Substitutions in a minibinder against the flagellar protein FliJ

Target, flagellar FliJ protein: MLPCPESDDVAVRQDALRREMKARLRADLRKAMKDRCNIETKVIRVLVAAIDNAEAPSVEAGDTASVHHDFLSGLAEVERPLLSRSRVRHILSTEVQERERAAAELERLEEMDRAEALRAEALIARRYIE

Starting binder: DALRRFMEESEREYDRNLAQLRRKIEEKRGGVSPEQGRRAYSALAALYDRTRRNFQAVLDASQQ

Modelled complex:
């Protein structure tokens, strides 16, 4: 019924934490849509897409459906959850940095409204780094 | 499908924002150097292009 703790508790806990982060993002997305907060909705969708893309395996498998059967080893998936958590923090930091960099360039042009919007987006993304 | 719609809306918004920025840079006389304009446009375009690639990659993976 409930999964039992095992010697791989670290890997199970890391996968559960990753699922909790995605669930939190999706719950916040629903709330932002309900509150009609367009900027939060846009940012959260961008973050979910970036995380989902980074979780996609990119092994050099040229073959089709049989690749999963050939590489059926649960250890590879266990390693990915751990790397994905560290990678998730890096992805979020990149999203923050890119927006702050663009905002700084726009401020030099005195495009203050666009710069302010980008900084607001960066603040939203920063919520999820911790 | 919801993701595809959001991606399409985002693309239109990104194109609109880039076009508006380009117009503002072109309309300013003597207040903006060409280098400053190019840097700002490139920074915003690069941010949008990366986001588009992320959406497309997620859509491609979900087609599996």
């Amino acid at each position: 019924m409930l999964p039992c703790p095992e010697s791989d508790d670290v890997a199970v806990r890391q996968d559960a934490l990753r699922r909790e982060m995605k669930a939190r993002l999706r719950a916040d997305l629903r709330k932002a849509m309900k509150d009609r907060c367009n900027i939060e909705t846009k940012v959260i969708r961008v973050l979910v897409a970036a995380i989902d893309n980074a979780e996609a395996p990119s092994v050099e498998a040229g073959d089709t459906a049989s690749v999963h059967h050939d590489f059926l080893s649960g250890l590879a998936e266990v390693e990915r959850p751990l790397l994905s958590r560290s990678r998730v923090r890096h992805i979020l930091s990149t999203e923050v940095q890119e927006r702050e960099r663009a905002a700084a360039e726009l401020e030099r042009l005195e495009e203050m409204d666009r710069a302010e919007a980008l900084r607001a987006e960066a603040l939203i993304a920063r919520r999820y780094i911790e | 499908d919801a993701l595809r719609r959001f991606m399409e809306e985002s693309e239109r918004e990104y194109d609109r924002n880039l076009a508006q920025l380009r117009r503002k840079i072109e309309e300013k006389r003597g207040g903006v150097s060409p280098e400053q304009g190019r840097r700002a446009y490139s920074a915003l375009a690069a941010l949008y292009d990366r986001t588009r690639r992320n959406f497309q990659a997620v859509l491609d993976a979900s087609q599996q």

All structures and binding effects described here were computed by a prediction model, not measured in a laboratory.

The first variant combined L21R and R50E. Binder L21 had rested against target L106 and E111, and binder R50 had formed a salt bridge with target E95. The predicted effect was strongly negative, and the starting design remained the parent. The variant could not be placed reliably on the target. Charging a hydrophobic contact and setting one acid opposite another could each have been responsible.

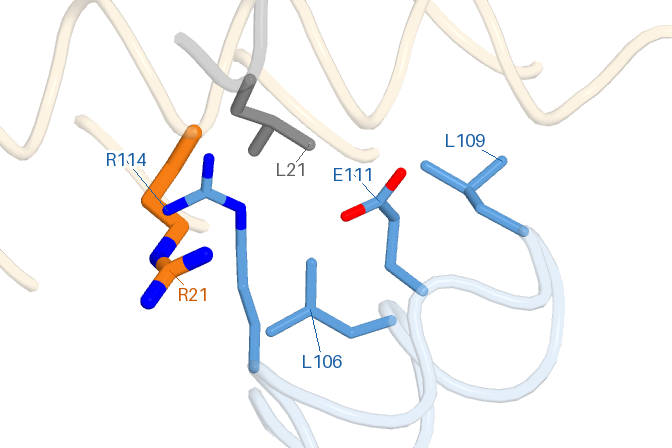
L21R laid onto the parent's pose near target L106, L109, E111 and R114, with the old side chain gray, the new one orange and target residues blue. Only one of the repeated predictions is pictured each time, with dashes for its possible hydrogen bonds; the discussion ignores those that don't recur across predictions.

Next came A2E and Q36A. Binder A2, in the first helix, had no stable partner, while Q36, in the second, grazed target R108 and L109. Predicted binding was essentially unchanged, so the parent stayed. The glutamate brushed target M33 and the alanine brushed target L109, contacts probably too marginal to matter.

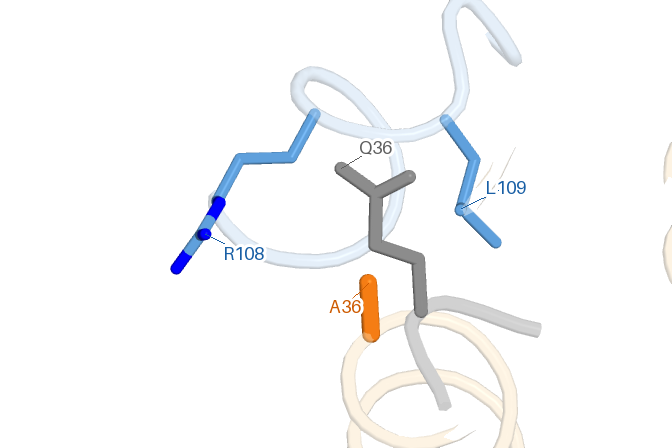
Q36A beside target R108 and L109.

K24R changed a first-helix lysine lying against target E111, and the accompanying G31R changed a loop glycine with no lasting contact. This variant was predicted to bind better and became the parent. Binder R24 and nearby K28 both formed salt bridges with target E111, and K28 traded its hydrogen bond to the backbone of target L109 for packing. Binder R31 only skimmed target E110. Improved charge pairing was a plausible cause, though neither substitution was tested alone.

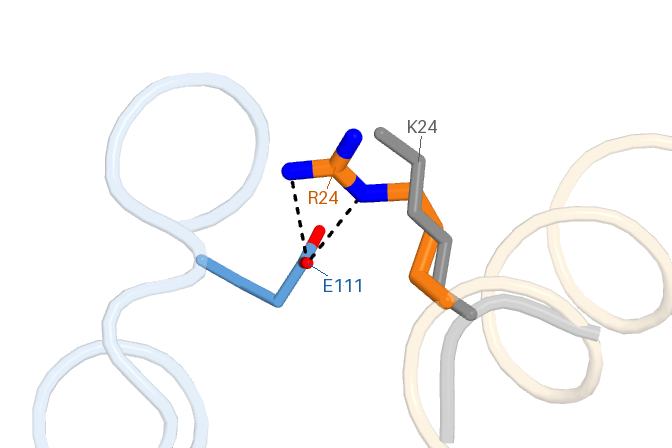
K24R beside target E111.

R24M and R39M replaced two binder arginines: R24, paired with target E111, and R39, which in this parent lay against target E105 and near the like-charged target R108. The predicted effect was negative, and both were dropped. The methionines preserved the packing, but position 24 lost its salt bridge, and binder K28 gave up its packing for the earlier backbone hydrogen bond. Methionine offers length without charge, which may have served this acidic patch poorly.

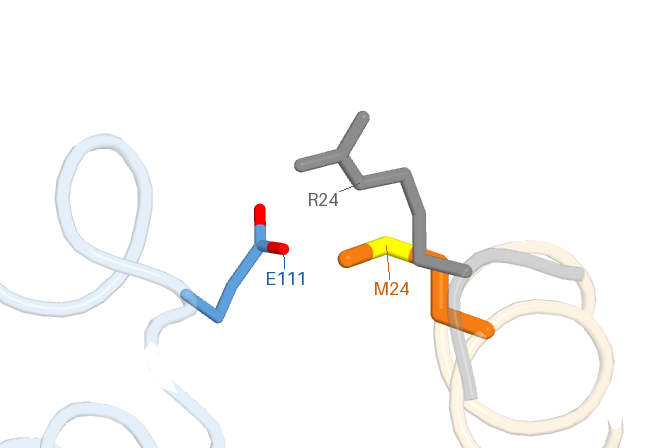
R24M beside target E111.

N54Y and F55Q followed in the second helix. Binder N54 had touched target A49 and hydrogen-bonded to target N53, while binder F55 had covered target V46 and A49. The predicted effect was neutral, and the parent was retained. The tyrosine spread across target A49, A50, N53 and E95, hydrogen-bonding to the last, whereas the glutamine hardly reached target A49. Binder F6 lost its packing with target K42, and binder R50 its salt bridge with target E98. Gains and losses may have cancelled.

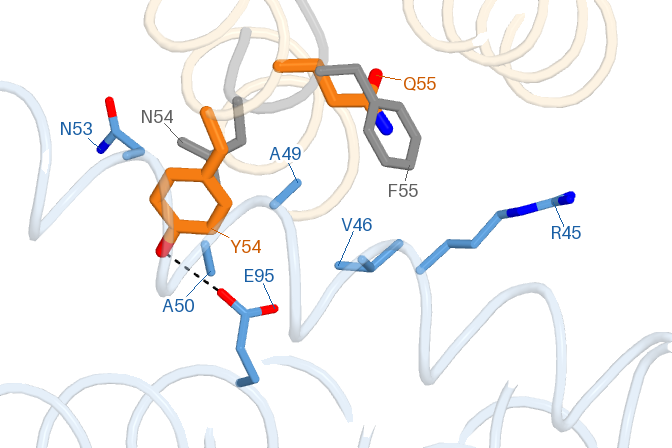
N54Y and F55Q among target R45, V46, A49, A50, N53 and E95.

R31A and V58A shortened the loop arginine that skimmed target E110 and a second-helix valine seated on target A49. Predicted binding hardly moved, and neither was kept. Binder A31 had no steady contact, while A58 still met target A49. The arginine thus looked dispensable, hinting that K24R had mattered more in the earlier pair.

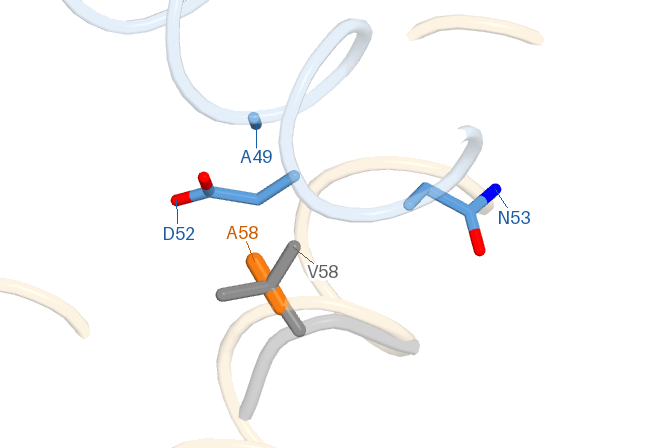
V58A near target A49, D52 and N53.

Another variant joined A43W, at an alanine facing target A102, with F55V, at the phenylalanine over target V46 and A49. It was predicted to bind about as well as the parent and was set aside. The tryptophan reached target R101, A102 and E105, but the valine only grazed target A49, and binder K28 stopped packing against target E111. Position 43 apparently had room for a large ring, without evident net benefit.

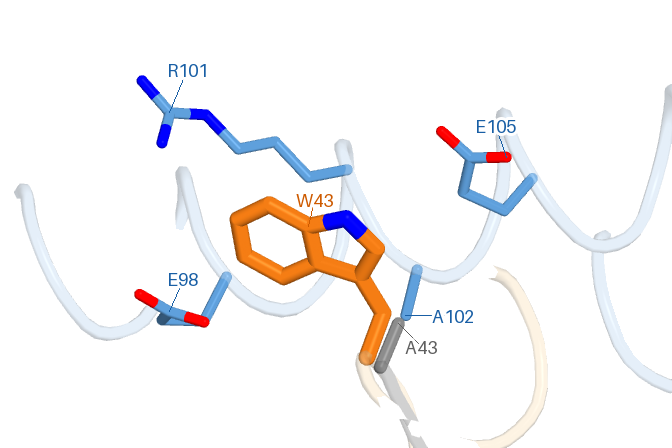
A43W among target E98, R101, A102 and E105.

E11N and F55I altered a first-helix glutamate with no steady partner and, again, the ring over target V46 and A49. Here the predicted effect was positive, and both substitutions entered the parent. Binder N11 remained out of contact, I55 made only glancing contact with target A49, and binder R50 lost its packing against target E98. These contacts did not explain the gain.

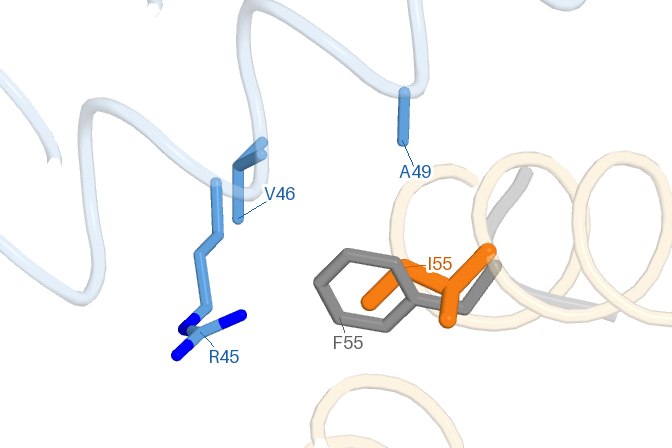
F55I near target R45, V46 and A49.

R39T was then paired with L44F in the second helix. Binder R39 now formed a salt bridge with target E105, and binder L44 lightly touched target A102 and L118. The variant was predicted to bind worse and was discarded. Threonine still lay against target E105 without the charge pair, while phenylalanine pressed against target L106, R114 and L118. Either the missing bridge or an awkward fit of the ring might have outweighed the extra contact.

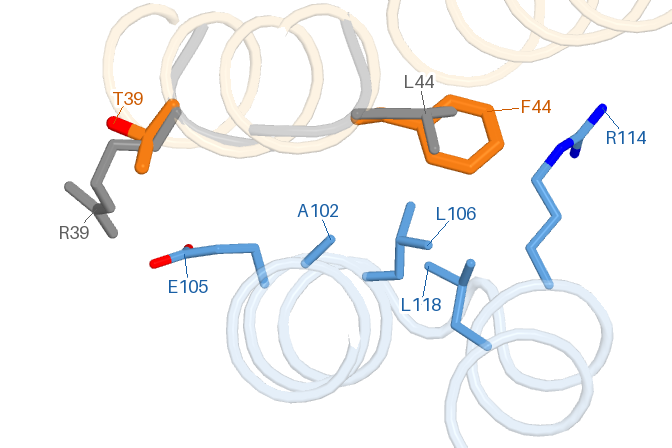
L44F and R39T among target A102, E105, L106, R114 and L118.

V32G and G37W both concerned target L109, which the binder's loop valine leaned on and its second-helix glycine just reached. The predicted effect was negative and large, leaving the parent in place. The tryptophan settled on target L109 and E111, but binder G32 scarcely reached that leucine, and binder I25 and A40 lost their packing against it. Removing one side chain and inserting a bulky one probably disrupted a closely fitted hydrophobic pocket.

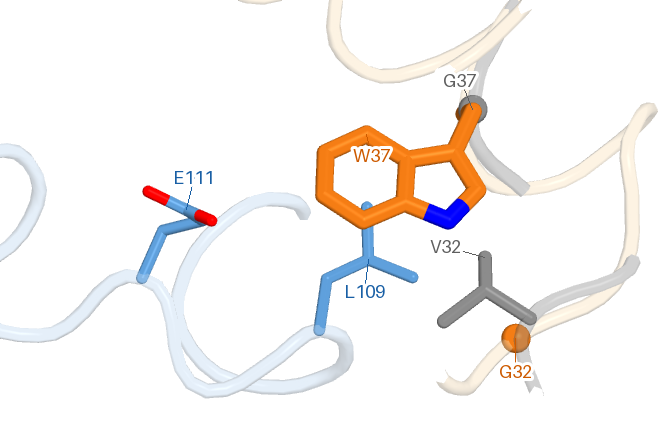
G37W and V32G beside target L109 and E111.

A2E and Q36A were tried again on the current parent, where binder A2 brushed target R45 and binder Q36 brushed target R108 and L109. No appreciable change in binding was predicted, and neither was adopted. The glutamate grazed target M33 and R45, the alanine grazed target L109, and binder R50 regained packing with target E98. Both substituted positions again seemed peripheral.

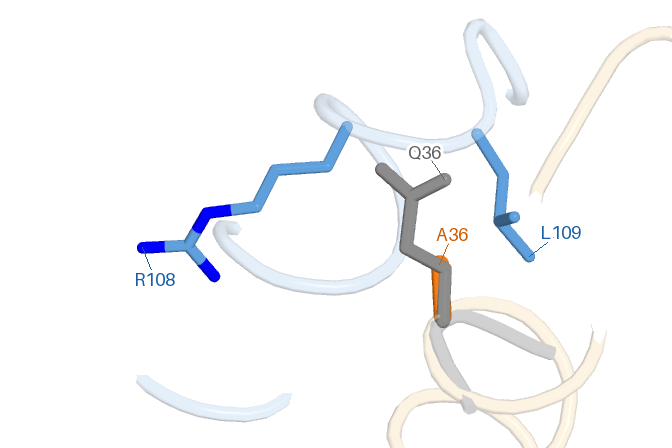
Q36A near target R108 and L109.

N17W and R39D replaced a first-helix asparagine hydrogen-bonded to target R114 and the arginine bridged to target E105. The predicted effect was roughly neutral, and the parent stood. The tryptophan lay against target R114 without the hydrogen bond, and the aspartate put a negative charge near target E105. Binder R50 gained packing with target E98, while binder N54 lost it with target A49. An aromatic ring against arginine can be favorable and may have offset the repulsion, or the bridge at position 39 may simply have mattered little.

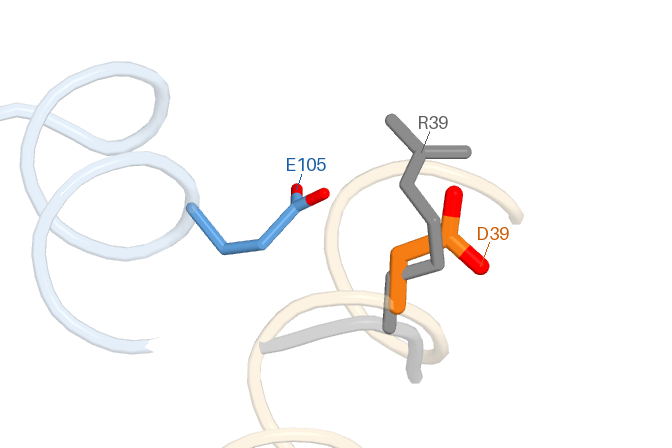
R39D beside target E105.

A2I and L59Y sat near opposite ends of the binder, where the alanine had just reached target R45 and the leucine had no regular contact. Better binding was predicted, making this variant the parent. The isoleucine still only brushed target R45, the tyrosine found no stable partner, and binder F6 lost its packing with target K42. The interface offered no clear reason for the improvement.

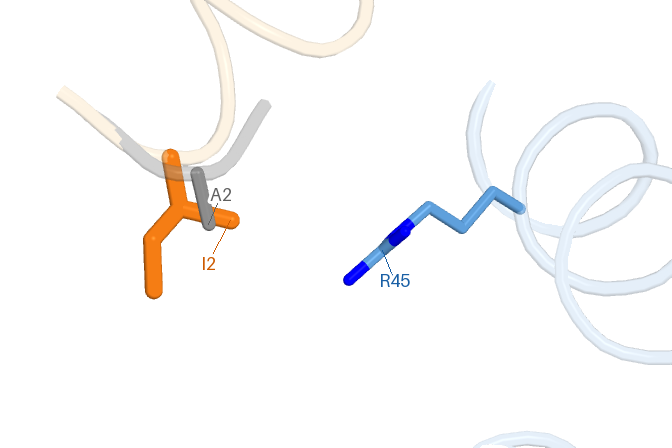
A2I beside target R45.

Q36A and V58A trimmed the glutamine at the edge of target R108 and L109 and the valine resting on target A49 and N53. Predicted binding stayed level, and the parent was unchanged. Binder A36 still grazed target L109, and binder A58 kept only target A49, suggesting that the lost contacts contributed little.

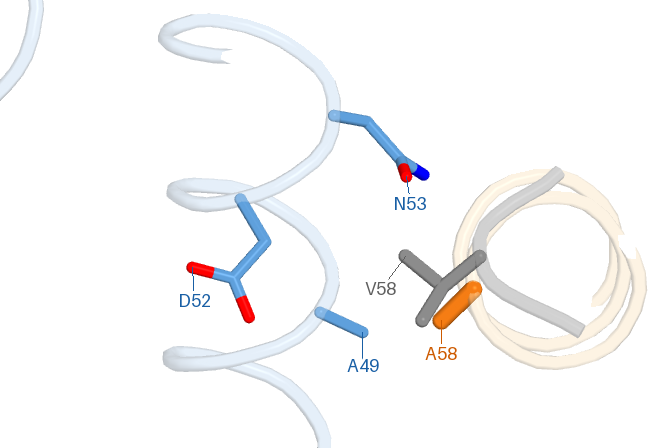
V58A beside target A49, D52 and N53.

A57Q and V58Q changed neighbors late in the second helix, an alanine that skimmed target N53 and the valine on target A49 and N53. The predicted effect was negligible, and neither was carried forward. Binder Q57 hydrogen-bonded to target N53, while binder Q58 kept target A49 and hydrogen-bonded to target D52. Exposed hydrogen bonds often just replace bonds to water, which may be why they added nothing evident.

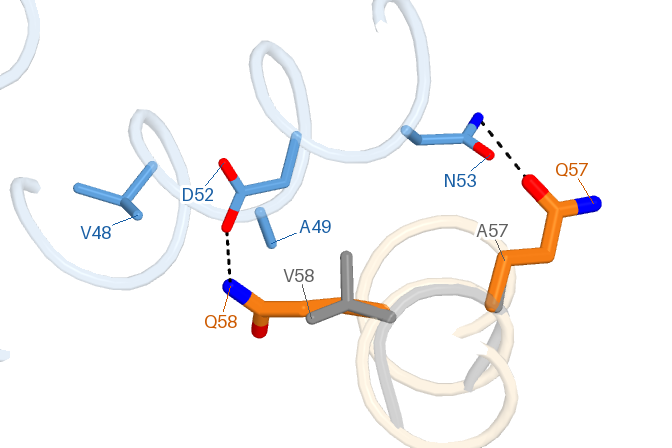
V58Q and A57Q among target V48, A49, D52 and N53.

F6L and G37S replaced a first-helix ring lying on target R45 and the glycine next to target L109. This variant was predicted to bind worse and was not kept. Leucine still met target R45 and serine still grazed target L109, so the contacts left the decline unexplained. Losing an aromatic face against arginine or crowding position 37 were both possibilities.

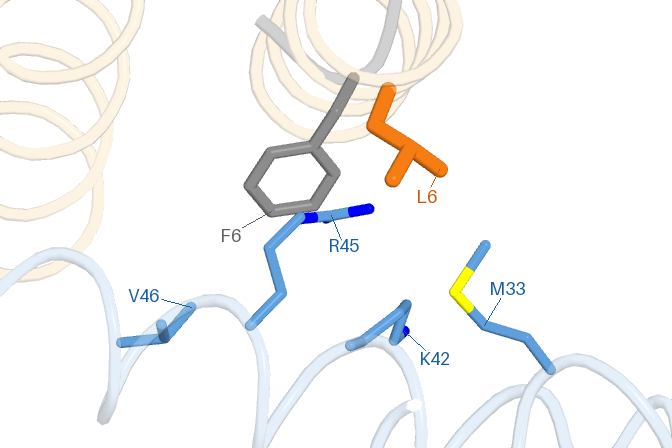
F6L among target M33, K42, R45 and V46.

The best design overall carried A2I, E11N, K24R, G31R, F55I and L59Y. It was predicted to bind far better than the start, with a confidently modelled interface.

Final binder: DILRRFMEESNREYDRNLAQLRRRIEEKRGRVSPEQGRRAYSALAALYDRTRRNIQAVYDASQQ

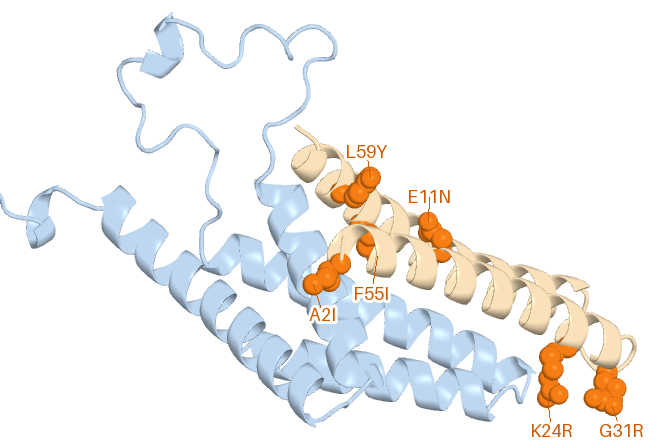
The final complex, with the target pale blue, the binder pale orange and the side chains that differ from the start as orange spheres.

Taken together, the predictions favored positive side chains at binder positions 24 and 28, facing target E111, and a snug hydrophobic group of binder I25, V32 and A40 around target L109. They also favored keeping binder L21 against target L106, binder R50 opposite target E95 and E98, binder F6 on target R45, and glycine at binder position 37, although each preference rested on paired substitutions. The modelled interface further used nonpolar binder A43, L44 and L47 against target A102, L118 and R99, respectively, and hydrogen bonds from binder N17 and Q20 to target R114 and from binder N54 to target N53. Binder R39 suited target E105 but did not appear essential, position 55 needed no aromatic ring, and positions 31, 36, 57 and 58 tolerated change. The changes to avoid, by these predictions, were charging position 21 while reversing the charge at 50, neutralizing 24 and 39 together, and hollowing out or crowding the pocket around target L109.